The target is an HTH lysR-type domain-containing protein from an unclassified Acinetobacter.

Target sequence, possibly a single domain: MDRNLQFLAPLNGINEKRLRYFYTVMMFGSMRKAADILNIEQSAMSRQIQLFESELKINLFKRKGRHIIPTEAAYLVLEYFKENKNRENELFDSLT

Starting nanobody binder, numbered sequentially along the chain: EVQLVESGGGLVQAGGSLRLSCVASGITGKLEAMAWYRQPPGNERDWVATIAGSNIGYADSVKGRFTVSRDNAKNTLYLQMNSLEPEDTATYYCWDFDRSIWGQGTLVTVSS

Folding the sequences together gives this model.
Amino acid sequence: MDRNLQFLAPLNGINEKRLRYFYTVMMFGSMRKAADILNIEQSAMSRQIQLFESELKINLFKRKGRHIIPTEAAYLVLEYFKENKNRENELFDSLT
Amino acid sequence: EVQLVESGGGLVQAGGSLRLSCVASGITGKLEAMAWYRQPPGNERDWVATIAGSNIGYADSVKGRFTVSRDNAKNTLYLQMNSLEPEDTATYYCWDFDRSIWGQGTLVTVSS
Repeated sequence: MDRNLQFLAPLNGINEKRLRYFYTVMMFGSMRKAADILNIEQSAMSRQIQLFESELKINLFKRKGRHIIPTEAAYLVLEYFKENKNRENELFDSLT
Repeated sequence: EVQLVESGGGLVQAGGSLRLSCVASGITGKLEAMAWYRQPPGNERDWVATIAGSNIGYADSVKGRFTVSRDNAKNTLYLQMNSLEPEDTATYYCWDFDRSIWGQGTLVTVSS
């Protein structure tokens, strides 16, 4: 697996809503449960995840039977954005 | 250093019960967003259950049989597994979402 996934994830193109949706699916392992938590339709969740995958040019989920499974890339992408948020927080803390 | 250690796995007959524990050490603060995953032999890790704040979720295959809970006084996540089936055979991992840490796993084998 290419560990330079941040190279494939343009920062200017990342929609905050899509990132929040991705986090919720990763946390709860389910498109349906994530949609319920965010109070949106499951079809809207699925569409936003598909758009996120297209934006990143990475397959984040695969289907196994009636449920989804995160790919290894999904876990790496998750860590990338968590690390970016931590760096942003450190910068803002330094500016105060 | 933060570590997650699962325990409570073992061999059990179909229809039986097990309680898994995941003890976190070296943490500051609470266990907020925690999950159980399982990896059946020869397969990928598959989501089982999540507890995050007041939100609890279960995979359809375990709903009604498994219960996730946590005890923040003991920094411990639990998975109560009832009415076990051979298809529940897997290595069970706990996952701390916010800290991005996995445990090393505990093996559950359910014999028919």

Every structure and binding outcome described here is a computational prediction, not a measurement.

## Trial 1: position 55

Does N to F at position 55, in the binder's CDR2 loop, weaken or strengthen its grip on the target?

Result: It weakens the predicted grip relative to the parent, the best design so far, which is here the starting one. The ring touches the same target residues as asparagine, F28 and I37, while binder A33 loses target M27. The added bulk seems to buy nothing.

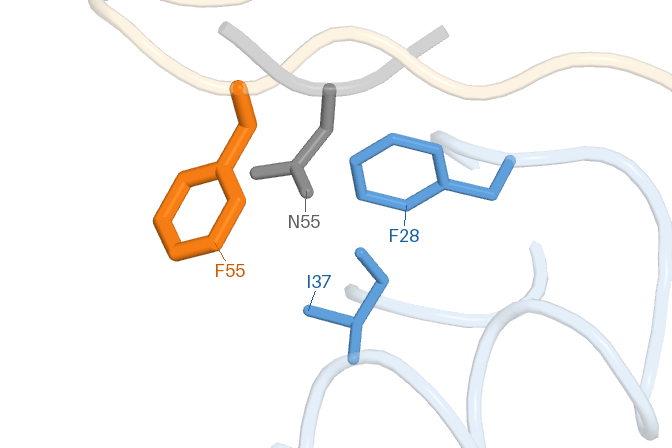
N to F at position 55 beside target F28 and I37, with the old side chain gray, the new one orange and target residues blue. In every panel, a dashed line is a polar contact in that particular model; the description keeps to bonds found in a majority of the models.

## Trial 2: position 97

Does F to H at position 97, in CDR3, damage the interface?

Result: Yes, predicted binding suffers greatly, and no reliable bound arrangement emerges. The parent's F97 nestles among target Y23, M26, M27, L78 and K82, with its backbone hydrogen-bonded to K82. Histidine is probably too polar for this largely greasy patch.

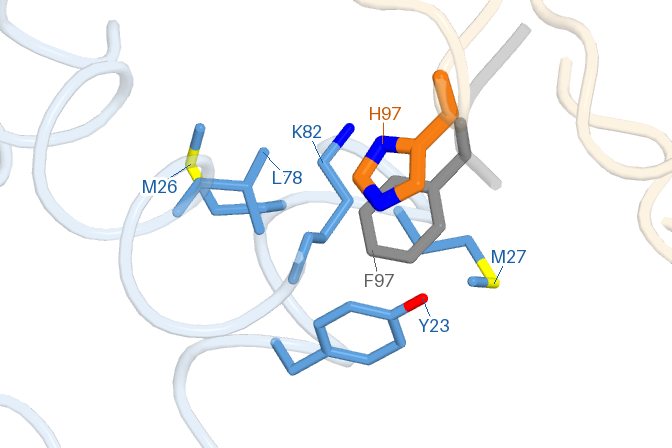
F to H at position 97, with target Y23, M26, M27, L78 and K82.

## Trial 3: positions 55 and 100

Do N to F at position 55 and S to D at position 100, in CDR3, make a weaker binder?

Result: Yes, a far weaker one in prediction, with no dependable placement on the target. The parent's S100 hydrogen-bonds to target E79 and K82, so aspartate might be repelled by E79. F55 is already unfavorable alone, however, and aspartate is not tested separately.

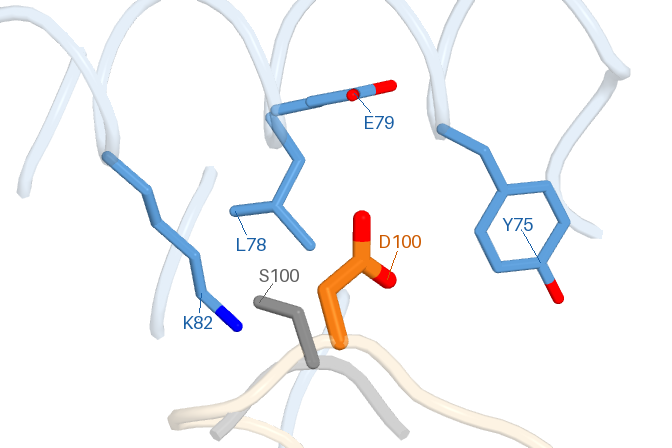
S to D at position 100, with target Y75, L78, E79 and K82.

## Trial 4: positions 50 and 97

Do T to S at position 50, in CDR2, and F to I at position 97 loosen or tighten the grip?

Result: They loosen the modelled grip. Serine preserves threonine's contacts with target M27 and F28. Isoleucine reaches only M27 and L78, giving up Y23, M26 and K82. That suggests the missing ring is the problem, though neither substitution is isolated.

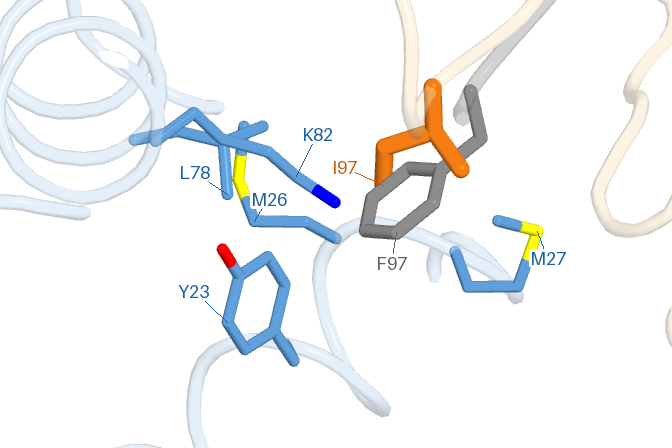
F to I at position 97, with target Y23, M26, M27, L78 and K82.

## Trial 5: position 100

Does S to G at position 100 harm the interface?

Result: No, binding is expected to hold about level, and the parent stays. Serine's hydrogen bonds to target E79 and K82 vanish, while the backbone of binder D98 gains one to K82. Either this compensates or serine's bonds contribute little.

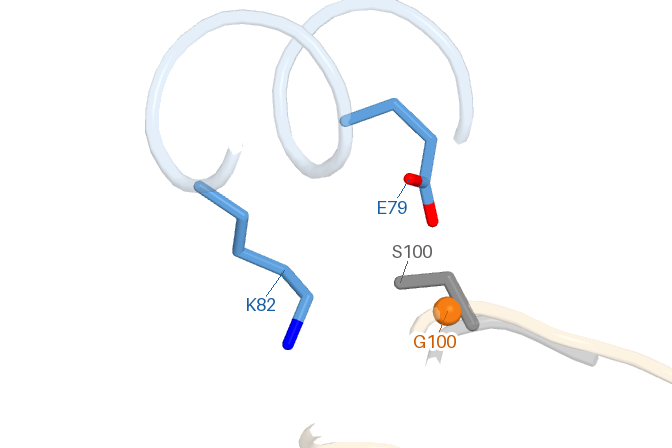
S to G at position 100, with target E79 and K82.

## Trial 6: position 100

Does S to N at position 100 make a weaker binder?

Result: No, a stronger one in prediction, and it becomes the parent. Asparagine rests against target K82 instead of hydrogen-bonding to it and E79. In the binder's framework, R45 gains target Y75 and D46 shifts its packing from H67 to I69, while binder W95 loses Y75 and F97 loses M26. The benefit may come from this resettling, but no single contact explains it.

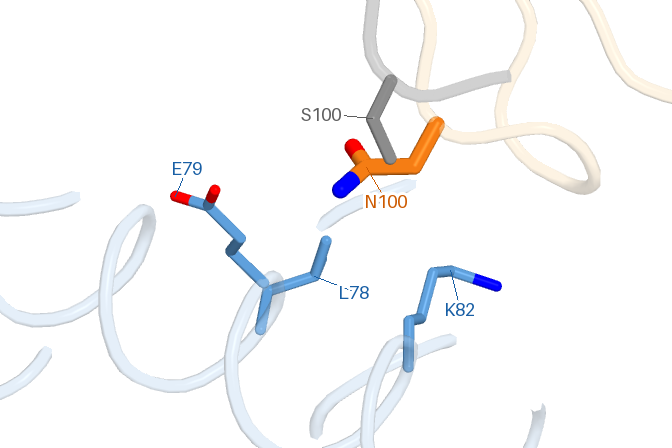
S to N at position 100, with target L78, E79 and K82.

## Trial 7: positions 33 and 100

Do A to G at position 33, in CDR1, and N to Q at position 100 weaken or strengthen the grip?

Result: They greatly weaken the predicted grip. Glycine lacks the methyl group that touches target M27. The longer glutamine reaches target L78 as well as K82, but the framework loses contacts with target K62, H67 and Y75. Either substitution could be responsible.

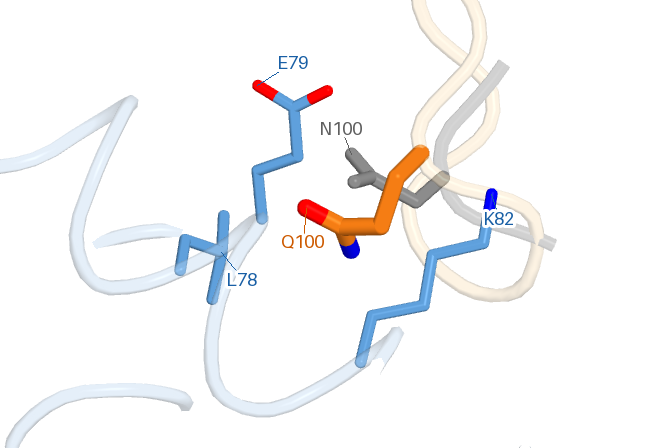
N to Q at position 100, with target L78, E79 and K82.

## Trial 8: positions 50 and 57

Do T to S at position 50 and G to A at position 57, both in CDR2, damage the interface?

Result: No, predicted binding benefits, and both are carried into the new parent. Serine keeps the hydrogen bond to the backbone of target M27 and the packing against M27 and F28. Where glycine only grazes target K33, alanine meets both F28 and K33. Binder N43 also gains a hydrogen bond to target K64, though F97 loses L78. Alanine plausibly fills a small gap, but the credit belongs to the pair.

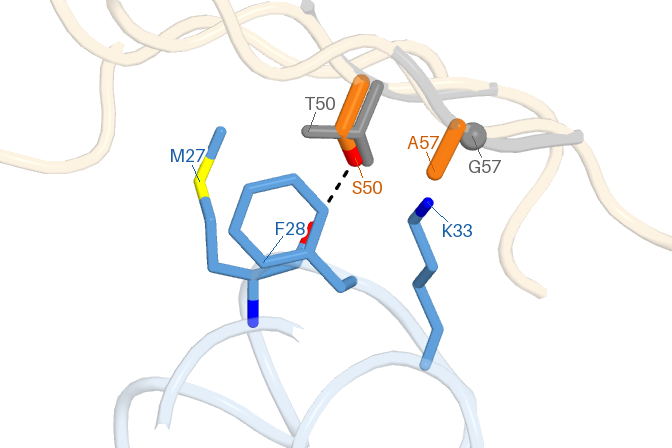
T to S at position 50 and G to A at position 57, with target M27, F28 and K33.

## Trial 9: position 52

Does A to V at position 52, in CDR2, make a weaker binder?

Result: No, predicted binding is essentially unchanged, and the parent stays. Valine reaches target F28, which alanine only brushes, and binder R45 forms a salt bridge with target E72. Binder A33 loses target M27, perhaps offsetting these gains.

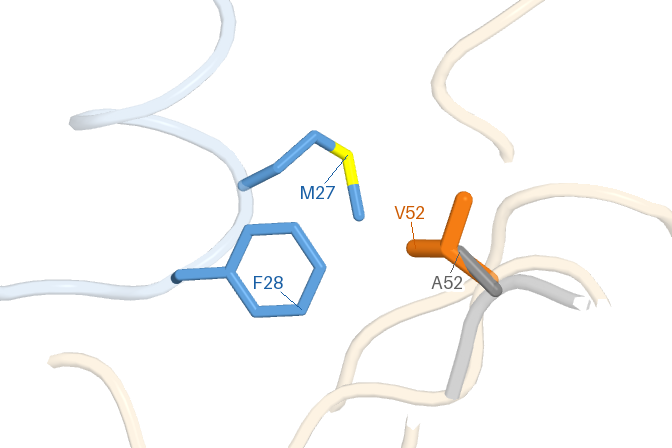
A to V at position 52, with target M27 and F28.

## Trial 10: positions 34 and 98

Do M to V at position 34, in CDR1, and D to Y at position 98, in CDR3, loosen or tighten the grip?

Result: They loosen the modelled grip severely. Before and after, position 34 hardly meets target M27 and position 98 hardly meets target K82. Binder N43 loses its hydrogen bond to target K64, but the contacts do not account for so large a drop.

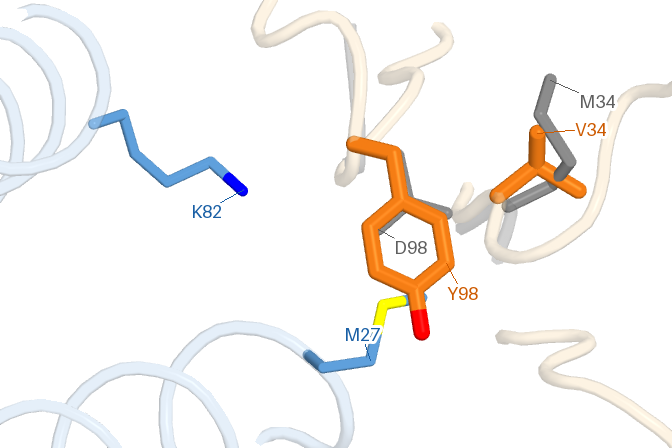
D to Y at position 98 and M to V at position 34, with target M27 and K82.

## Trial 11: position 98

Does D to Y at position 98 harm the interface on its own?

Result: Yes, predicted binding suffers greatly even with M34 intact. Tyrosine only skims target K82, and binder A57 loses target F28. Aspartate may supply a useful negative charge near K82 or help shape CDR3, roles that need no close contact.

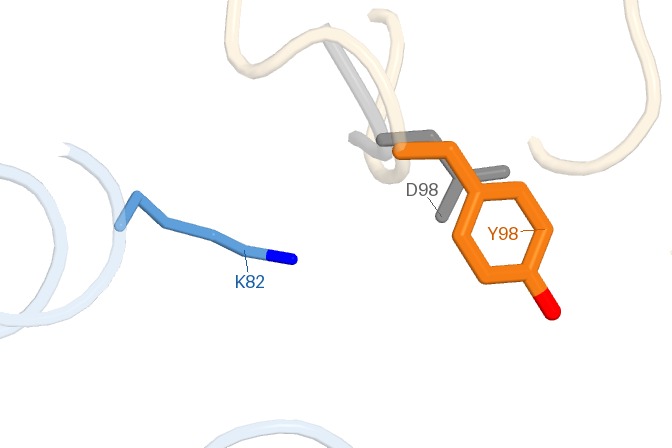
D to Y at position 98, with target K82.

## Trial 12: position 98

Does D to W at position 98 make a weaker binder?

Result: Yes, it is predicted to be far weaker. Tryptophan does reach target Y23 and K85, but the framework loses contacts with target K62, K64 and Y75. New packing in one place seems to come at the expense of the fit elsewhere.

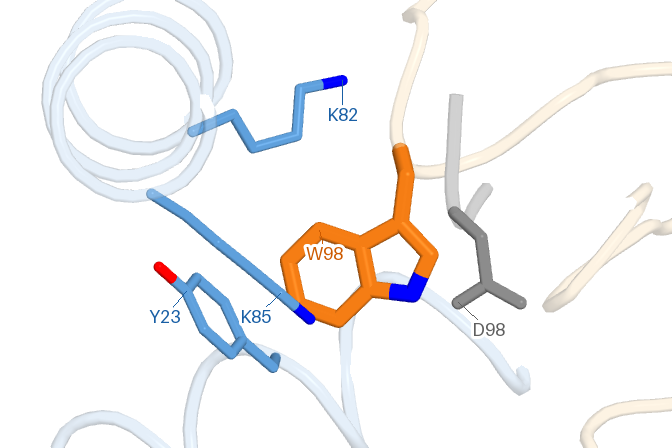
D to W at position 98, with target Y23, K82 and K85.

## Trial 13: position 98

Does D to F at position 98 weaken or strengthen the grip?

Result: It sharply weakens the predicted grip, leaving no trustworthy complex to inspect. Every aromatic replacement tried here fares badly, which suggests that aspartate's small size or its charge near target K82 matters.

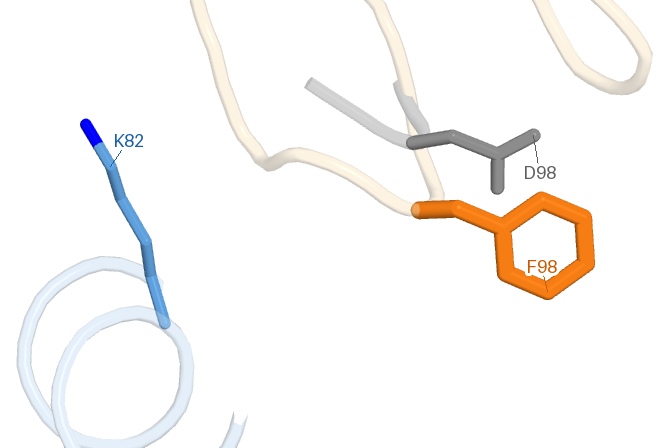
D to F at position 98, with target K82.

## Trial 14: positions 97 and 100

Do F to Y at position 97 and N to I at position 100 damage the interface?

Result: Yes, predicted binding suffers badly, with no convincing bound arrangement. Tyrosine adds a hydroxyl where F97 lies against target Y23 and M27, and isoleucine replaces a polar amide beside target K82. Either could be a poor match.

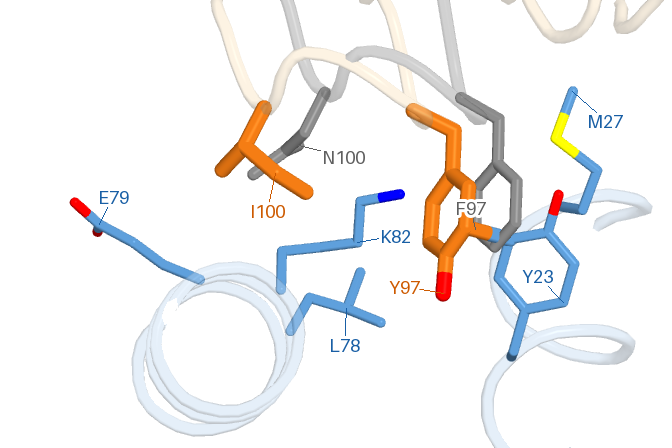
F to Y at position 97 and N to I at position 100, with target Y23, M27, L78, E79 and K82.

## Trial 15: position 100

Does N to S at position 100, restoring the starting residue, make a weaker binder?

Result: Yes, weaker in prediction. Serine now makes only glancing contact with target E79 and K82, and binder F97 trades its packing on K82 for L78. Asparagine thus outperforms serine in both backgrounds, possibly because it sits better against K82.

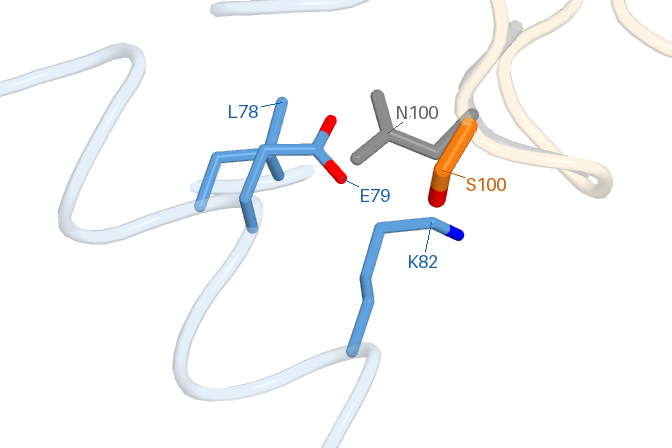
N to S at position 100, with target L78, E79 and K82.

## Trial 16: positions 35 and 57

Do A to L at position 35, in CDR1, and A to Q at position 57 loosen or tighten the grip?

Result: They greatly loosen the modelled grip, and the binder docks differently. Position 57 leaves target F28 and K33 for I37, while position 35 goes from grazing target M27 to grazing I37. One or both larger side chains may not fit the parent's arrangement.

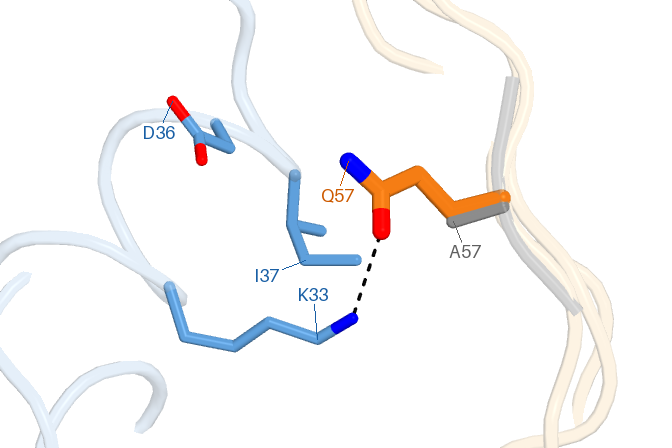
A to Q at position 57, with target K33, D36 and I37 and the parent overlaid on the variant's pose.

## Trial 17: positions 50 and 98

Do S to N at position 50 and D to E at position 98 harm the interface?

Result: Yes, predicted binding falls steeply, and no credible placement is found. Asparagine may crowd the spot where serine bonds to the backbone of target M27. Glutamate keeps aspartate's charge but extends it farther. Their effects cannot be separated.

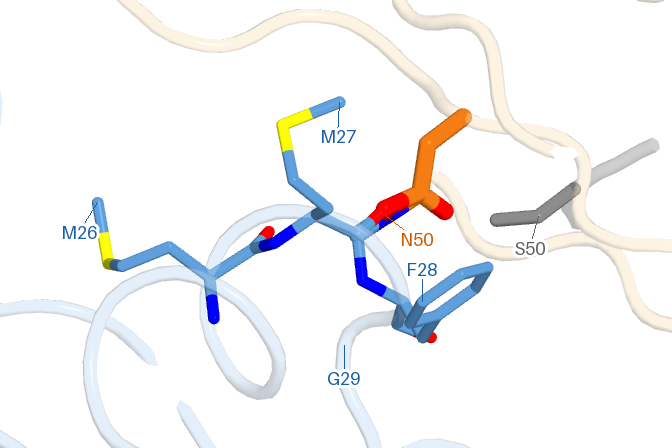
S to N at position 50, with target M26, M27, F28 and G29.

## Trial 18: positions 57 and 97

Do A to D at position 57 and F to W at position 97 make a weaker binder?

Result: Yes, it is expected to be weaker. Aspartate touches target K33 without forming a salt bridge, and loses F28. Tryptophan keeps target Y23 and M27 but loses both the packing and the backbone hydrogen bond to K82. Either loss could contribute.

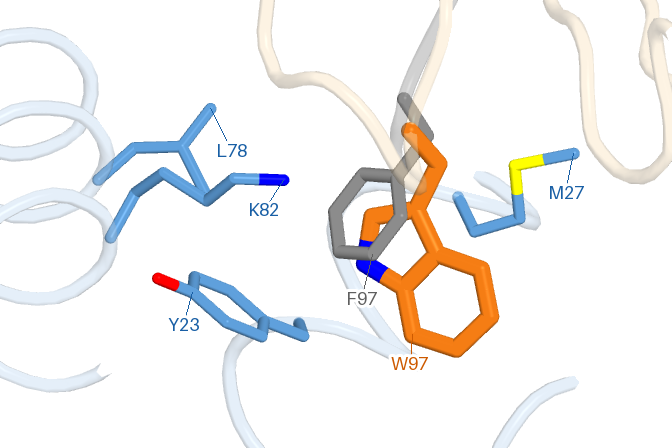
F to W at position 97, with target Y23, M27, L78 and K82.

## Trial 19: positions 97 and 98

Do F to W at position 97 and D to L at position 98 weaken or strengthen the grip?

Result: They greatly weaken the predicted grip. Tryptophan again loses target K82, and leucine finds no lasting partner. Binder K63 also approaches the like-charged target K33. The drop fits a need for D98, although leucine is not tested alone.

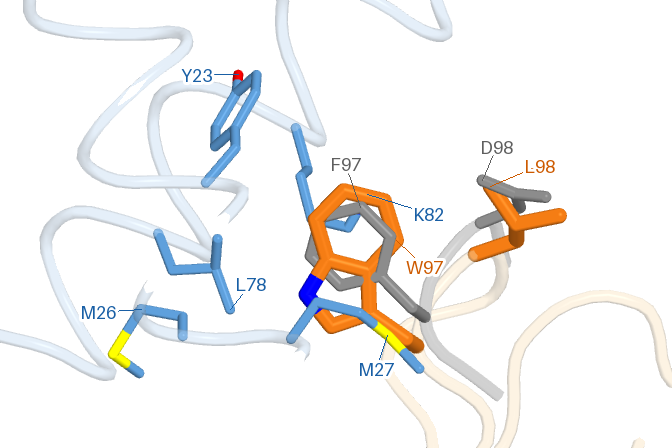
F to W at position 97 and D to L at position 98, with target Y23, M26, M27, L78 and K82.

## The final design

The best design comes from trial 8 and carries T to S at position 50, G to A at position 57 and S to N at position 100. It is predicted to bind far better than the start, with a confidently modelled interface.

Final sequence: EVQLVESGGGLVQAGGSLRLSCVASGITGKLEAMAWYRQPPGNERDWVASIAGSNIAYADSVKGRFTVSRDNAKNTLYLQMNSLEPEDTATYYCWDFDRNIWGQGTLVTVSS

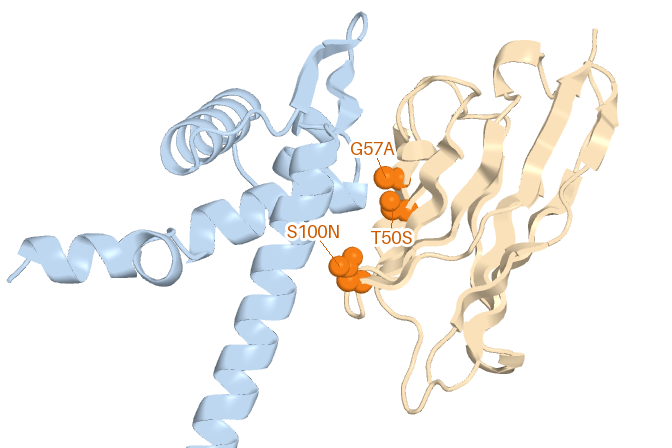
The final complex, with the target pale blue, the binder pale orange and the side chains that differ from the start as orange spheres.

## What the target wants

The predictions favor nonpolar cover for the target's helical surface at Y23, M26, M27, Y75 and L78, supplied by binder A33, W95, F97 and W102. Phenylalanine is preferred at position 97: histidine does badly alone, and every pair containing isoleucine, tyrosine or tryptophan there falls short.

Around target M27, F28 and K33, they favor small side chains, with binder S50 bonding to the M27 backbone and A57 lying against F28 and K33. Extra bulk is tolerated with valine at position 52 but unfavorable with phenylalanine at 55. Beside target K82, they favor asparagine at binder position 100 and aspartate at 98, where aromatic rings should be avoided.

The binder's framework, never substituted here, completes the modelled interface. W47 lies against target F28, R45 against Y75, and Y37 bonds to the M26 backbone, while N43, E44 and D46 make polar contacts with target K64, K62 and H67. Overall, the predictions favor modest changes that preserve this fit over large side chains that reach for new contacts.